# Antibody substitutions against a pear Copia-like domain

The target was the Retrotransposon Copia-like N-terminal domain-containing protein from Pyrus ussuriensis x Pyrus communis.

Target sequence: MSNLNKLDFTTLEVSGRNYLKWVQDVKLHLIAKNLHPTIEDETNNPVGRAEKSTAMIFIRRHIHDALQTEYLAEEDPRALWVALADHFDH

Starting Fv, numbered sequentially along its heavy (H:) and light (L:) chains: VH: QVQLVQSGAEVKKPGASVKVSCKASGYQSKSIVIEWVRQAPRQGLEWMGEISYSKGKTRLNQKFKDRVTMTRDTSTSTVYMELSSLRSEDTAVYYCARRTFDGAFDYWGQGTLVTVSS VL: DIVMTQTPLSLSVTPGQPASISCRSSQSLLHGFGISFLYWYLHKPGQPPQLLIYEGQIDRSGVPDRFSGSGSGTDFTLKISRVEAEDVGVYYCMQFFNDPPTFGGGTKVEIK

In silico complex, binder last:
């Protein structure tokens, strides 16, 4: 049986030292599933509920557990994406 | 933490309308979505629709589209579901619930019994 | 609409014994990254329905570890490793793969 819980790449570290690589890895995987619009401004390309849910679950699987707790209140993948950028993007 | 408190039980005649309230507390007000689900006696759960609290945008089950209206009052953190042209088969417990980003209904109100009788 | 079929309709279980509830969807609930949009709820007597488990759930606090879910695409199972008196109620599966979200017909679990 394939390991459905296996991570596709290293989780975002609390320090943020791997932030830029993590961003590249997340974007690559979202693009491969036609989910990149879920983290973009959706003014001209609205995204469905299931797509947002899928992207959010994927992103949260790839952040450190301590960061999971810090961002539990975020309900939208774009909002989470921006919050992480505000915190870690240098 | 999150609490959803609904208005009290109602008894209505066929042809009337009912408006059930759901007041939310203990949560962040960003992208909050409230779902409405009912359960008739001896039946399962049936989705009626949802309302985005922050934007007032609704999505309705086509079965109820002509008879249901959902609104919100941002000043009181309350959403409303109004069902018109009531029939006896509309007798049910009506629940509001919060929807999470992943589609789960994680907190439910206590339910509002609406009885439609002649 | 996606039709959700639950079996059995009812289940009478000796305390401490396992229970298994099946849920089938009329079409696949599987989305990208191997995520299926299937949710389990328990409706205890005198209480509103409560969320139990679903795939991709991050926070399971408040859910006993005796509850587990498994399945793929269209066939899903909820297992209770050791049924307790507090587990009595009607169990529902729900899909939210597309609109409208739809529920299974329910499985009533009783002791004895």
């Amino acid at each position: 049986m394939s390991n459905l819980n296996k991570l596709d790449f290293t989780t975002l570290e609390v320090s943020g030292r791997n932030y830029l690589k993590w961003v590249q890895d997340v974007k690559l995987h979202l693009i491969a599933k036609n989910l990149h619009p879920t983290i973009e401004d959706e003014t001209n390309n609205p995204v469905g509920r299931a797509e947002k849910s899928t992207a959010m679950i994927f992103i949260r699987r790839h952040i450190h557990d301590a960061l999971q707790t810090e961002y539990l209140a975020e309900e939208d993948p774009r909002a989470l994406w921006v919050a992480l950028a505000d915190h870690f993007d240098h | 933490q999150v609490q959803l408190v609904q208005s009290g039980a109602e008894v209505k005649k066929p042809g009337a309308s009912v408006k059930v309230s759901c007041k939310a507390s203990g949560y962040q007000s960003k992208s909050i979505v409230i779902e409405w689900v009912r359960q008739a006696p001896r039946q399962g759960l049936e989705w009626m629709g949802e309302i985005s609290y922050s934007k007032g945008k609704t999505r309705l089950n086509q079965k109820f589209k002509d008879r249901v209206t959902m609104t919100r009052d941002t000043s009181t953190s309350t959403v409303y579901m109004e069902l018109s042209s009531l029939r006896s088969e509309d007798t049910a417990v009506y629940y509001c619930a919060r929807r999470t980003f992943d589609g789960a209904f994680d907190y439910w109100g206590q339910g509002t019994l609406v009885t439609v009788s002649s | 609409d996606i039709v959700m079929t639950q079996t059995p309709l009812s289940l009478s279980v000796t305390p401490g014994q396992p229970a298994s509830i099946s849920c089938r969807s009329s079409q696949s609930l599987l989305h990208g990254f191997g995520i299926s949009f299937l949710y389990w709820y328990l409706h205890k007597p005198g209480q509103p329905p409560q969320l139990l488990i679903y795939e991709g759930q991050i926070d399971r606090s408040g859910v006993p570890d005796r509850f587990s879910g498994s399945g793929s695409g269209t066939d899903f199972t909820l297992k209770i490793s050791r049924v307790e008196a507090e587990d009595v109620g009607v169990y529902y599966c729900m899909q939210f793969f597309n609109d409208p979200p739809t529920f299974g017909g329910g499985t009533k679990v009783e002791i004895k």

All structures were computed, and each change in binding reflects a model's prediction about the interface rather than a measurement.

## Trial 1: L:F37V

L:Phe37 in CDR-L1 lay against target Ala50, Ser53 and Thr54. Replacing it with valine was predicted to be strongly deleterious, and the variant could not be placed reliably on the target. Valine is hydrophobic but probably too short to cover the stretch of helix that the ring had reached.

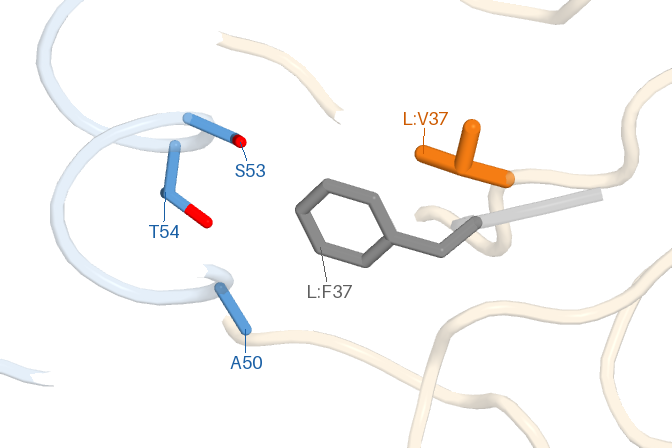
L:F37V overlaid on the earlier pose beside target Ala50, Ser53 and Thr54, with the old side chain gray, the new one orange and target residues blue. Each close-up shows one of several predicted models, with close polar atoms joined by dashes; the text counts only contacts that most of the models share.

## Trial 2: H:T100S

H:Thr100 in CDR-H3 had no consistent contact with the target. Serine here was predicted to be neutral and was not kept. It made no lasting contact either, suggesting that the lost methyl group had contributed little.

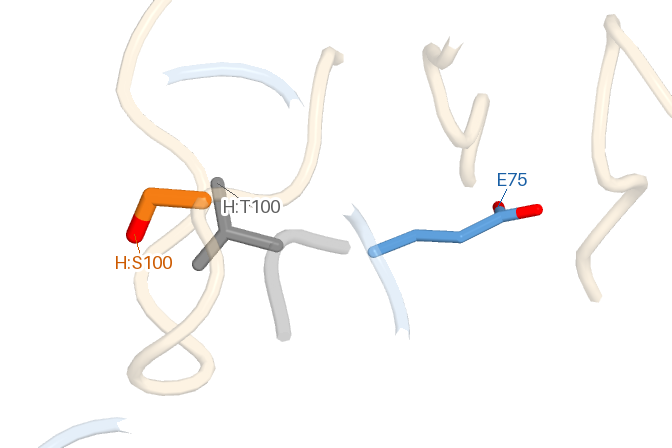
H:T100S, shown with target Glu75.

## Trial 3: L:F96N + L:N98H

In CDR-L3, L:Phe96 rested against target Arg49 and hydrogen-bonded to it through its own backbone, while L:Asn98 only grazed that arginine. The pair of substitutions was predicted to be deleterious, leaving the binding mode uncertain. An aromatic ring can support arginine's long, flat-ended side chain better than asparagine can, although the new histidine may also have contributed.

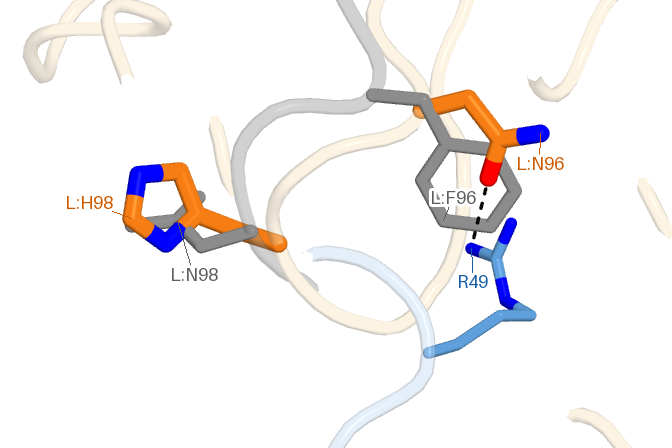
L:F96N + L:N98H around target Arg49.

## Trial 4: L:F33V + L:E55L

L:Phe33 in CDR-L1 nestled among target His29, Leu30, Lys33, Leu35, Thr54 and Phe58. L:Glu55 in CDR-L2 just reached target Arg61. Together the substitutions were predicted to be highly deleterious, and no dependable complex emerged. Valine probably underfilled the largely hydrophobic pocket, but its effect could not be separated from that of removing the glutamate.

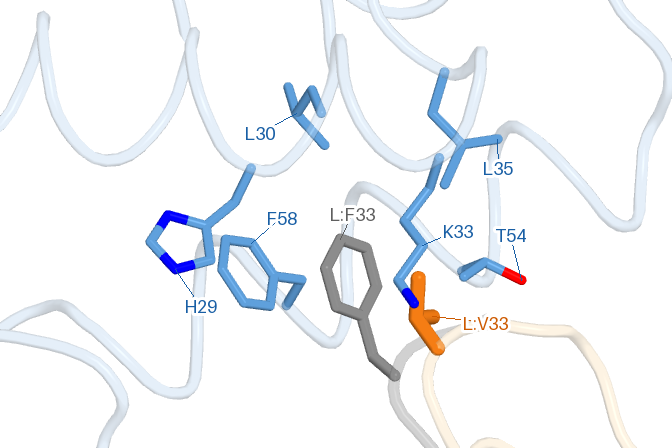
L:F33V overlaid on the earlier pose, among target His29, Leu30, Lys33, Leu35, Thr54 and Phe58.

## Trial 5: L:F97E

L:Phe97 in CDR-L3 made only marginal contact with target Arg49 and Ala50. The prediction for glutamate was neutral, so the starting Fv remained the best design so far. The new residue stayed peripheral and formed no salt bridge with the arginine. Elsewhere, L:His31 lost its packing against target Glu51 and Thr54 and its hydrogen bond to the latter. Even so, the ring at position 97 appeared dispensable.

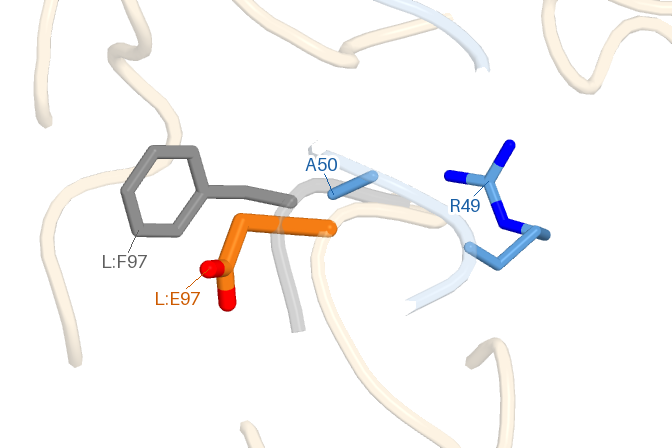
L:F97E next to target Arg49 and Ala50.

## Trial 6: L:I35T

L:Ile35 in CDR-L1 leaned on target Thr54 and Ile57. Threonine in its place was predicted to be deleterious, with no well-defined docking. Both side chains are beta-branched, but threonine is shorter and carries a hydroxyl, which likely made it a poorer partner for the target's nonpolar isoleucine.

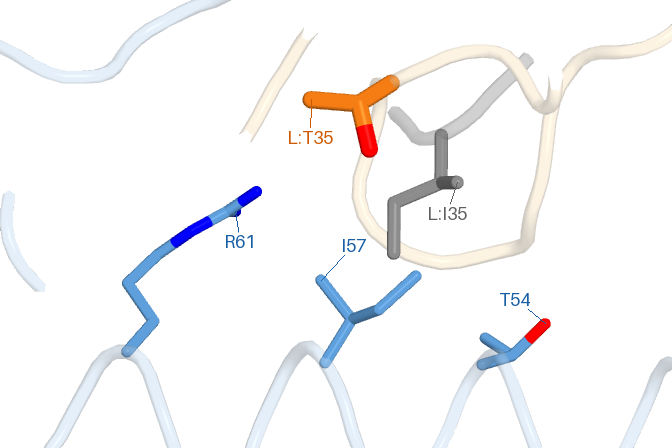
L:I35T with target Thr54, Ile57 and Arg61.

## Trial 7: H:F101L + L:E55W

H:Phe101 in CDR-H3 pressed against target Met56, Arg60 and Glu75, and its backbone hydrogen-bonded to target Ser53. L:Glu55 lightly touched target Arg61. A strongly deleterious effect was predicted, and the antibody's position became unclear. Leucine may have lacked the broad, flat face this patch needed, the bulky tryptophan may have crowded the interface edge, or both.

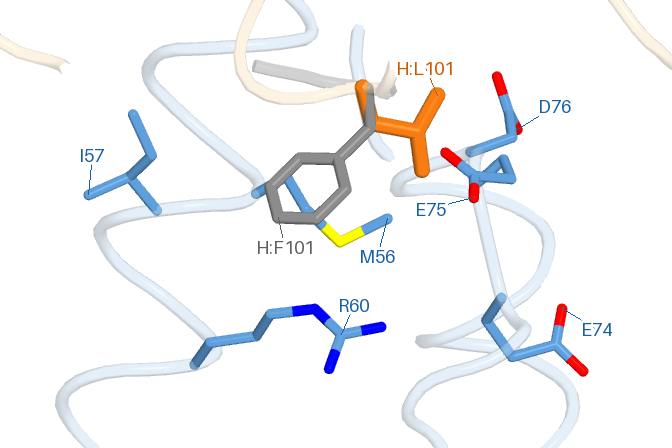
H:F101L overlaid on the earlier pose, with target Met56, Ile57, Arg60, Glu74, Glu75 and Asp76.

## Trial 8: H:D102Q + L:N98M

H:Asp102 in CDR-H3 sat against target Ile57, and L:Asn98 was at the fringe of target Arg49. This combination was predicted to be severely deleterious. No trustworthy structure was available to explain it. Both replacements were longer than the originals, so poor fit was plausible at either site.

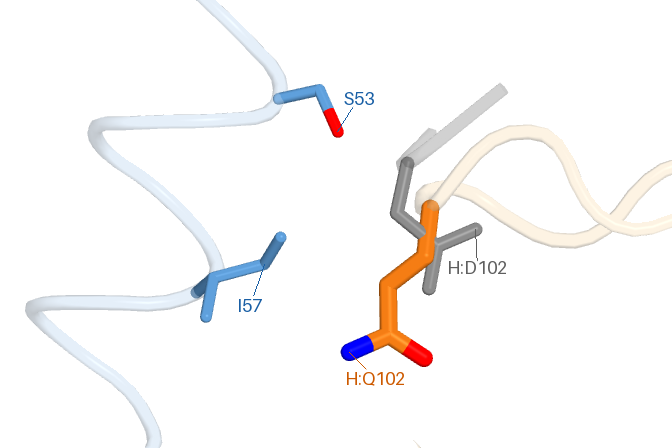
H:D102Q beside target Ser53 and Ile57.

## Trial 9: H:R99W + L:F33P

H:Arg99 in CDR-H3 brushed target Arg49, while L:Phe33 filled the pocket around target Leu30, Leu35 and Phe58. Changing both was predicted to be strongly deleterious, and the model settled on no clear arrangement. Proline would remove most of the pocket packing and constrain the loop backbone, while tryptophan might have disturbed CDR-H3 independently.

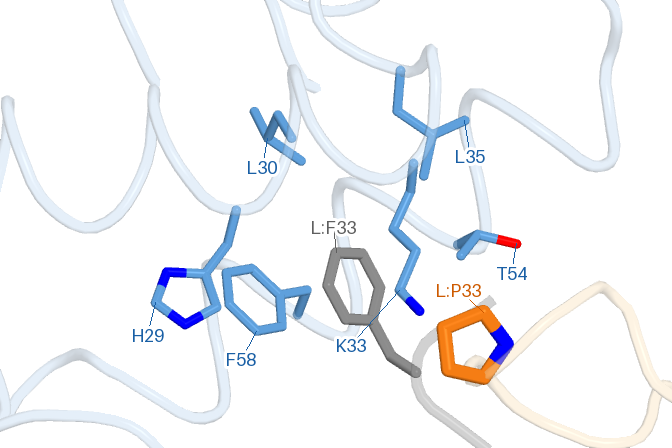
L:F33P overlaid on the earlier pose, with target His29, Leu30, Lys33, Leu35, Thr54 and Phe58.

## Trial 10: L:F97M

L:Phe97, on the margin of target Arg49 and Ala50, became methionine. The substitution was predicted to be beneficial, and this variant became the best design so far. Methionine touched the same residues just as faintly, so the contacts did not explain the gain. Its flexible side chain may have helped the neighboring loops settle.

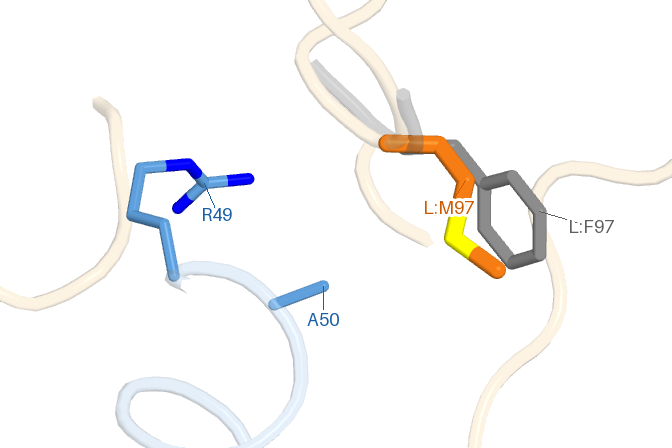
L:F97M next to target Arg49 and Ala50.

## Trial 11: L:F33A + L:I58W

L:Phe33 occupied the pocket lined in part by target Leu30 and Phe58, whereas L:Ile58 in CDR-L2 only skimmed target Arg60 and Gln68. The double substitution was predicted to be highly deleterious and gave no reliable binding geometry. Alanine's lone methyl group would leave the pocket mostly empty, a likely cause, though the tryptophan was not tested separately.

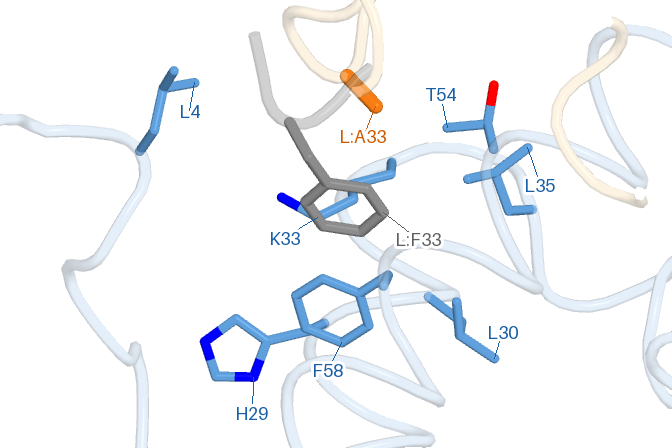
L:F33A with target Leu4, His29, Leu30, Lys33, Leu35, Thr54 and Phe58.

## Trial 12: L:H31F + L:F96A

L:His31 in CDR-L1 contacted target Ala50, Glu51 and Thr54, hydrogen-bonding to the threonine. L:Phe96 held target Arg49 through packing and a backbone hydrogen bond. Their joint replacement was predicted to be deleterious.

L:Phe31 kept the histidine's packing and reached target Leu35, but could not form its hydrogen bond. L:Ala96 scarcely met target Arg49 and Ala50, and L:Phe33 lost contact with target Leu30. New interactions did appear: H:Glu35 and H:Glu50 formed salt bridges with target Arg49, and H:Ser29 hydrogen-bonded to the backbone of target Ala73. These apparently failed to make up for the light-chain losses.

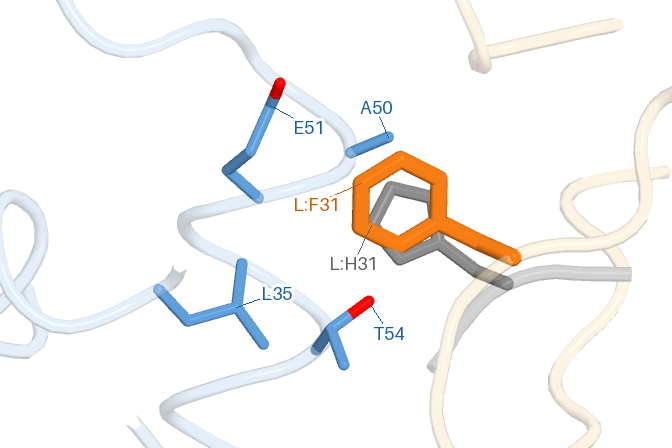
L:H31F among target Leu35, Ala50, Glu51 and Thr54.

## Trial 13: H:D102N

H:Asp102, lying against target Ile57, was exchanged for its uncharged counterpart. Asparagine was predicted to be neutral and was not carried forward. It preserved the isoleucine contact, suggesting that a side chain of this size did not need a negative charge here.

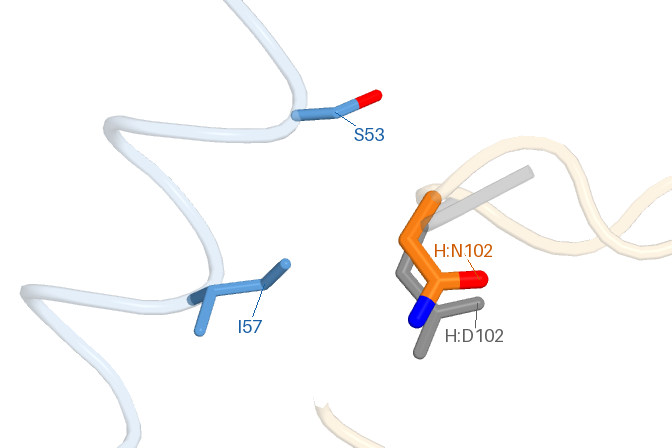
H:D102N beside target Ser53 and Ile57.

## Trial 14: L:H31T + L:F33W

L:His31 lay across target Ala50, Glu51 and Thr54, close to L:Phe33 in its hydrophobic pocket. Substituting both was predicted to be strongly deleterious. L:Thr31 retained packing and a hydrogen bond with target Thr54 but lost the other contacts, while L:Trp33 touched the same residues as phenylalanine had. Threonine may have covered too little surface, or the larger indole may have fitted poorly despite keeping the same neighbors.

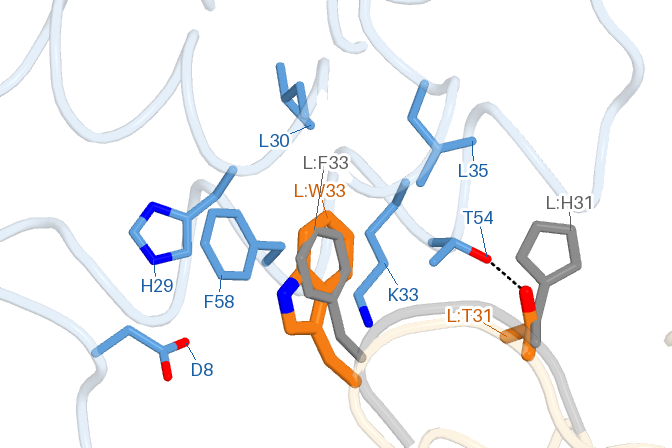
L:H31T + L:F33W with target Asp8, His29, Leu30, Lys33, Leu35, Thr54 and Phe58.

## Trial 15: H:F101Q + H:G103W

In the best design so far, H:Phe101 contacted target Met56, Ile57, Arg60 and Glu75, and its backbone hydrogen-bonded to target Ser53 and Glu75. H:Gly103, also in CDR-H3, grazed target Arg49. The predicted effect was severely deleterious, with no convincing placement of the antibody. Glutamine probably sacrificed aromatic packing, and tryptophan may not have fitted where there had been no side chain.

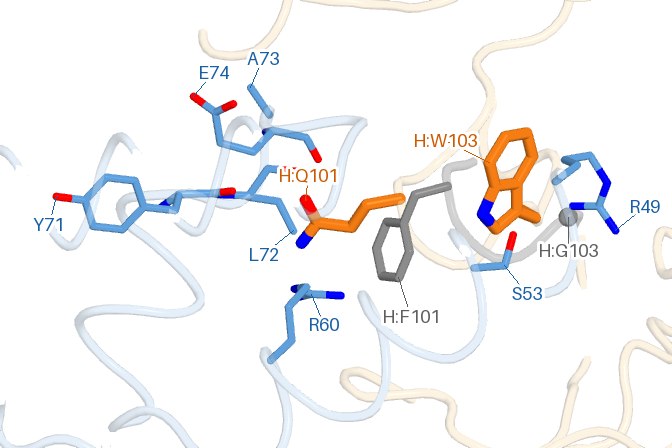
H:F101Q + H:G103W with target Arg49, Ser53, Arg60, Tyr71, Leu72, Ala73 and Glu74.

## Trial 16: H:F101Y + L:G56A

H:Phe101, on the patch formed by target Met56, Ile57, Arg60 and Glu75, became tyrosine. L:Gly56 in CDR-L2, in faint contact with target Ile57 and Arg61, became alanine. The pair was predicted to be beneficial, and both joined L:F97M in the best design so far.

H:Tyr101 preserved the packing and backbone hydrogen bonds. L:Ala56 had no persistent target contact, but its neighbor L:Glu55 now rested on target Ile57. The tyrosine hydroxyl may have suited the charged rim of the patch, or alanine may have adjusted CDR-L2; neither could be credited alone.

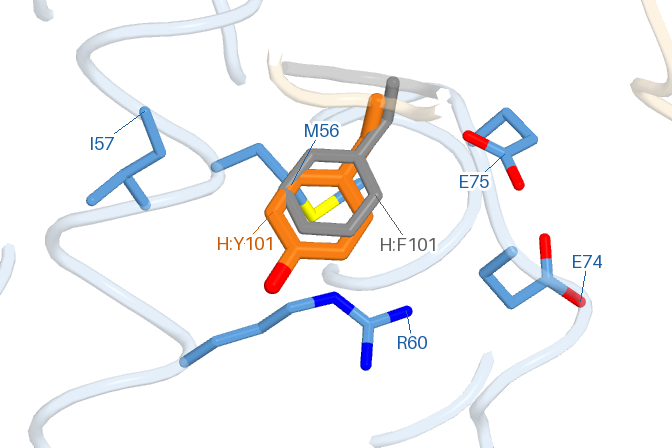
H:F101Y with target Met56, Ile57, Arg60, Glu74 and Glu75.

## Trial 17: L:G32P

L:Gly32, between L:His31 and L:Phe33 in CDR-L1, hardly touched target Thr54. Proline was predicted to be beneficial here and was carried forward. Its ring lay against target Lys33 and Leu35, adding nonpolar contact at the pocket's edge. It may also have stiffened the loop in a shape suited to the target.

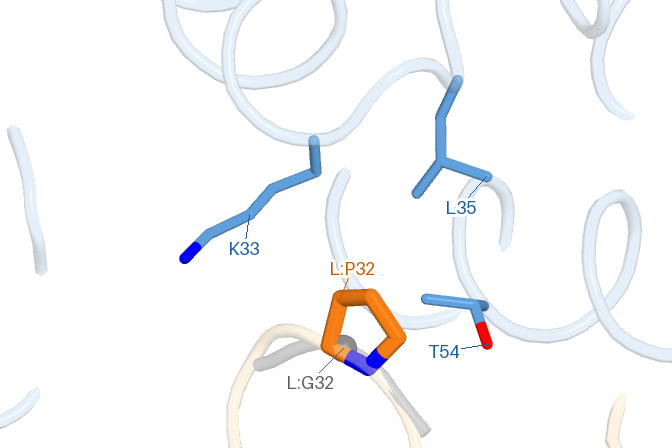
L:G32P beside target Lys33, Leu35 and Thr54.

## Trial 18: H:G103A

H:Gly103 made glancing contact with target Arg49 and Ser53. Adding a methyl group was predicted to be neutral, so glycine stayed. Alanine met the same residues just as lightly. H:Arg99 no longer sat close to the like-charged target Arg49, but any relief of repulsion brought no evident net gain.

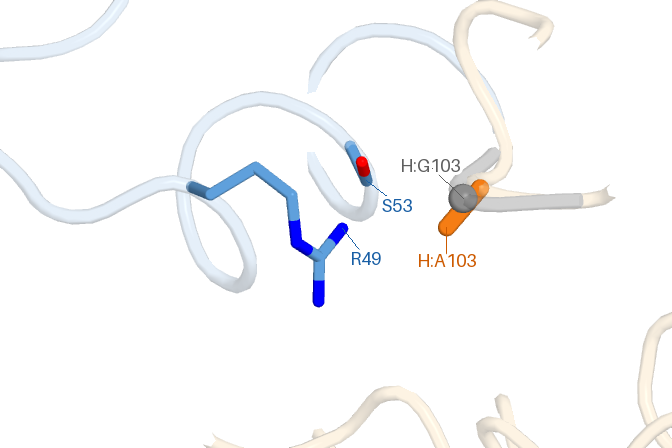
H:G103A near target Arg49 and Ser53.

## The final design

The best design overall combined H:F101Y + L:G32P + L:G56A + L:F97M. Relative to the start, this set was predicted to be strongly beneficial, and its interface was modelled with confidence.

Final sequence: VH: QVQLVQSGAEVKKPGASVKVSCKASGYQSKSIVIEWVRQAPRQGLEWMGEISYSKGKTRLNQKFKDRVTMTRDTSTSTVYMELSSLRSEDTAVYYCARRTYDGAFDYWGQGTLVTVSS VL: DIVMTQTPLSLSVTPGQPASISCRSSQSLLHPFGISFLYWYLHKPGQPPQLLIYEAQIDRSGVPDRFSGSGSGTDFTLKISRVEAEDVGVYYCMQFMNDPPTFGGGTKVEIK

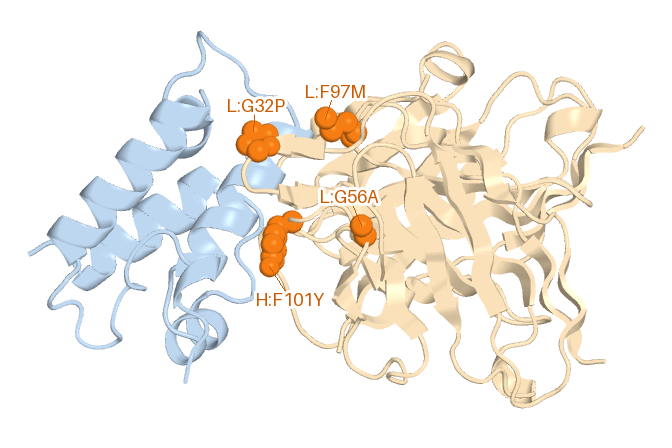
The whole final complex, with the target pale blue, the antibody pale orange and side chains that differ from the start as orange spheres.

## What the predictions favored

The predictions favored nonpolar and aromatic coverage of the target helix from Arg49 to Arg61 and the pocket beside it. In CDR-L1, this meant phenylalanine at L:37, isoleucine at L:35 and proline at L:32, each supported by a single substitution. Evidence from paired substitutions pointed less directly to phenylalanine at L:33 for the pocket, histidine at L:31 for packing and a hydrogen bond to target Thr54, and an aromatic ring at L:96 against target Arg49. It likewise suggested tyrosine or phenylalanine at H:101, against target Met56 and Arg60.

The margins allowed more freedom. Methionine was preferred at L:97, while serine at H:100, asparagine at H:102 and alanine at H:103 were tolerated. The changes to avoid, by these predictions, were smaller or nonaromatic replacements for the central rings and a short polar residue at L:35. Added tryptophan also warranted caution, since every variant carrying one fared much worse, although always alongside a second substitution.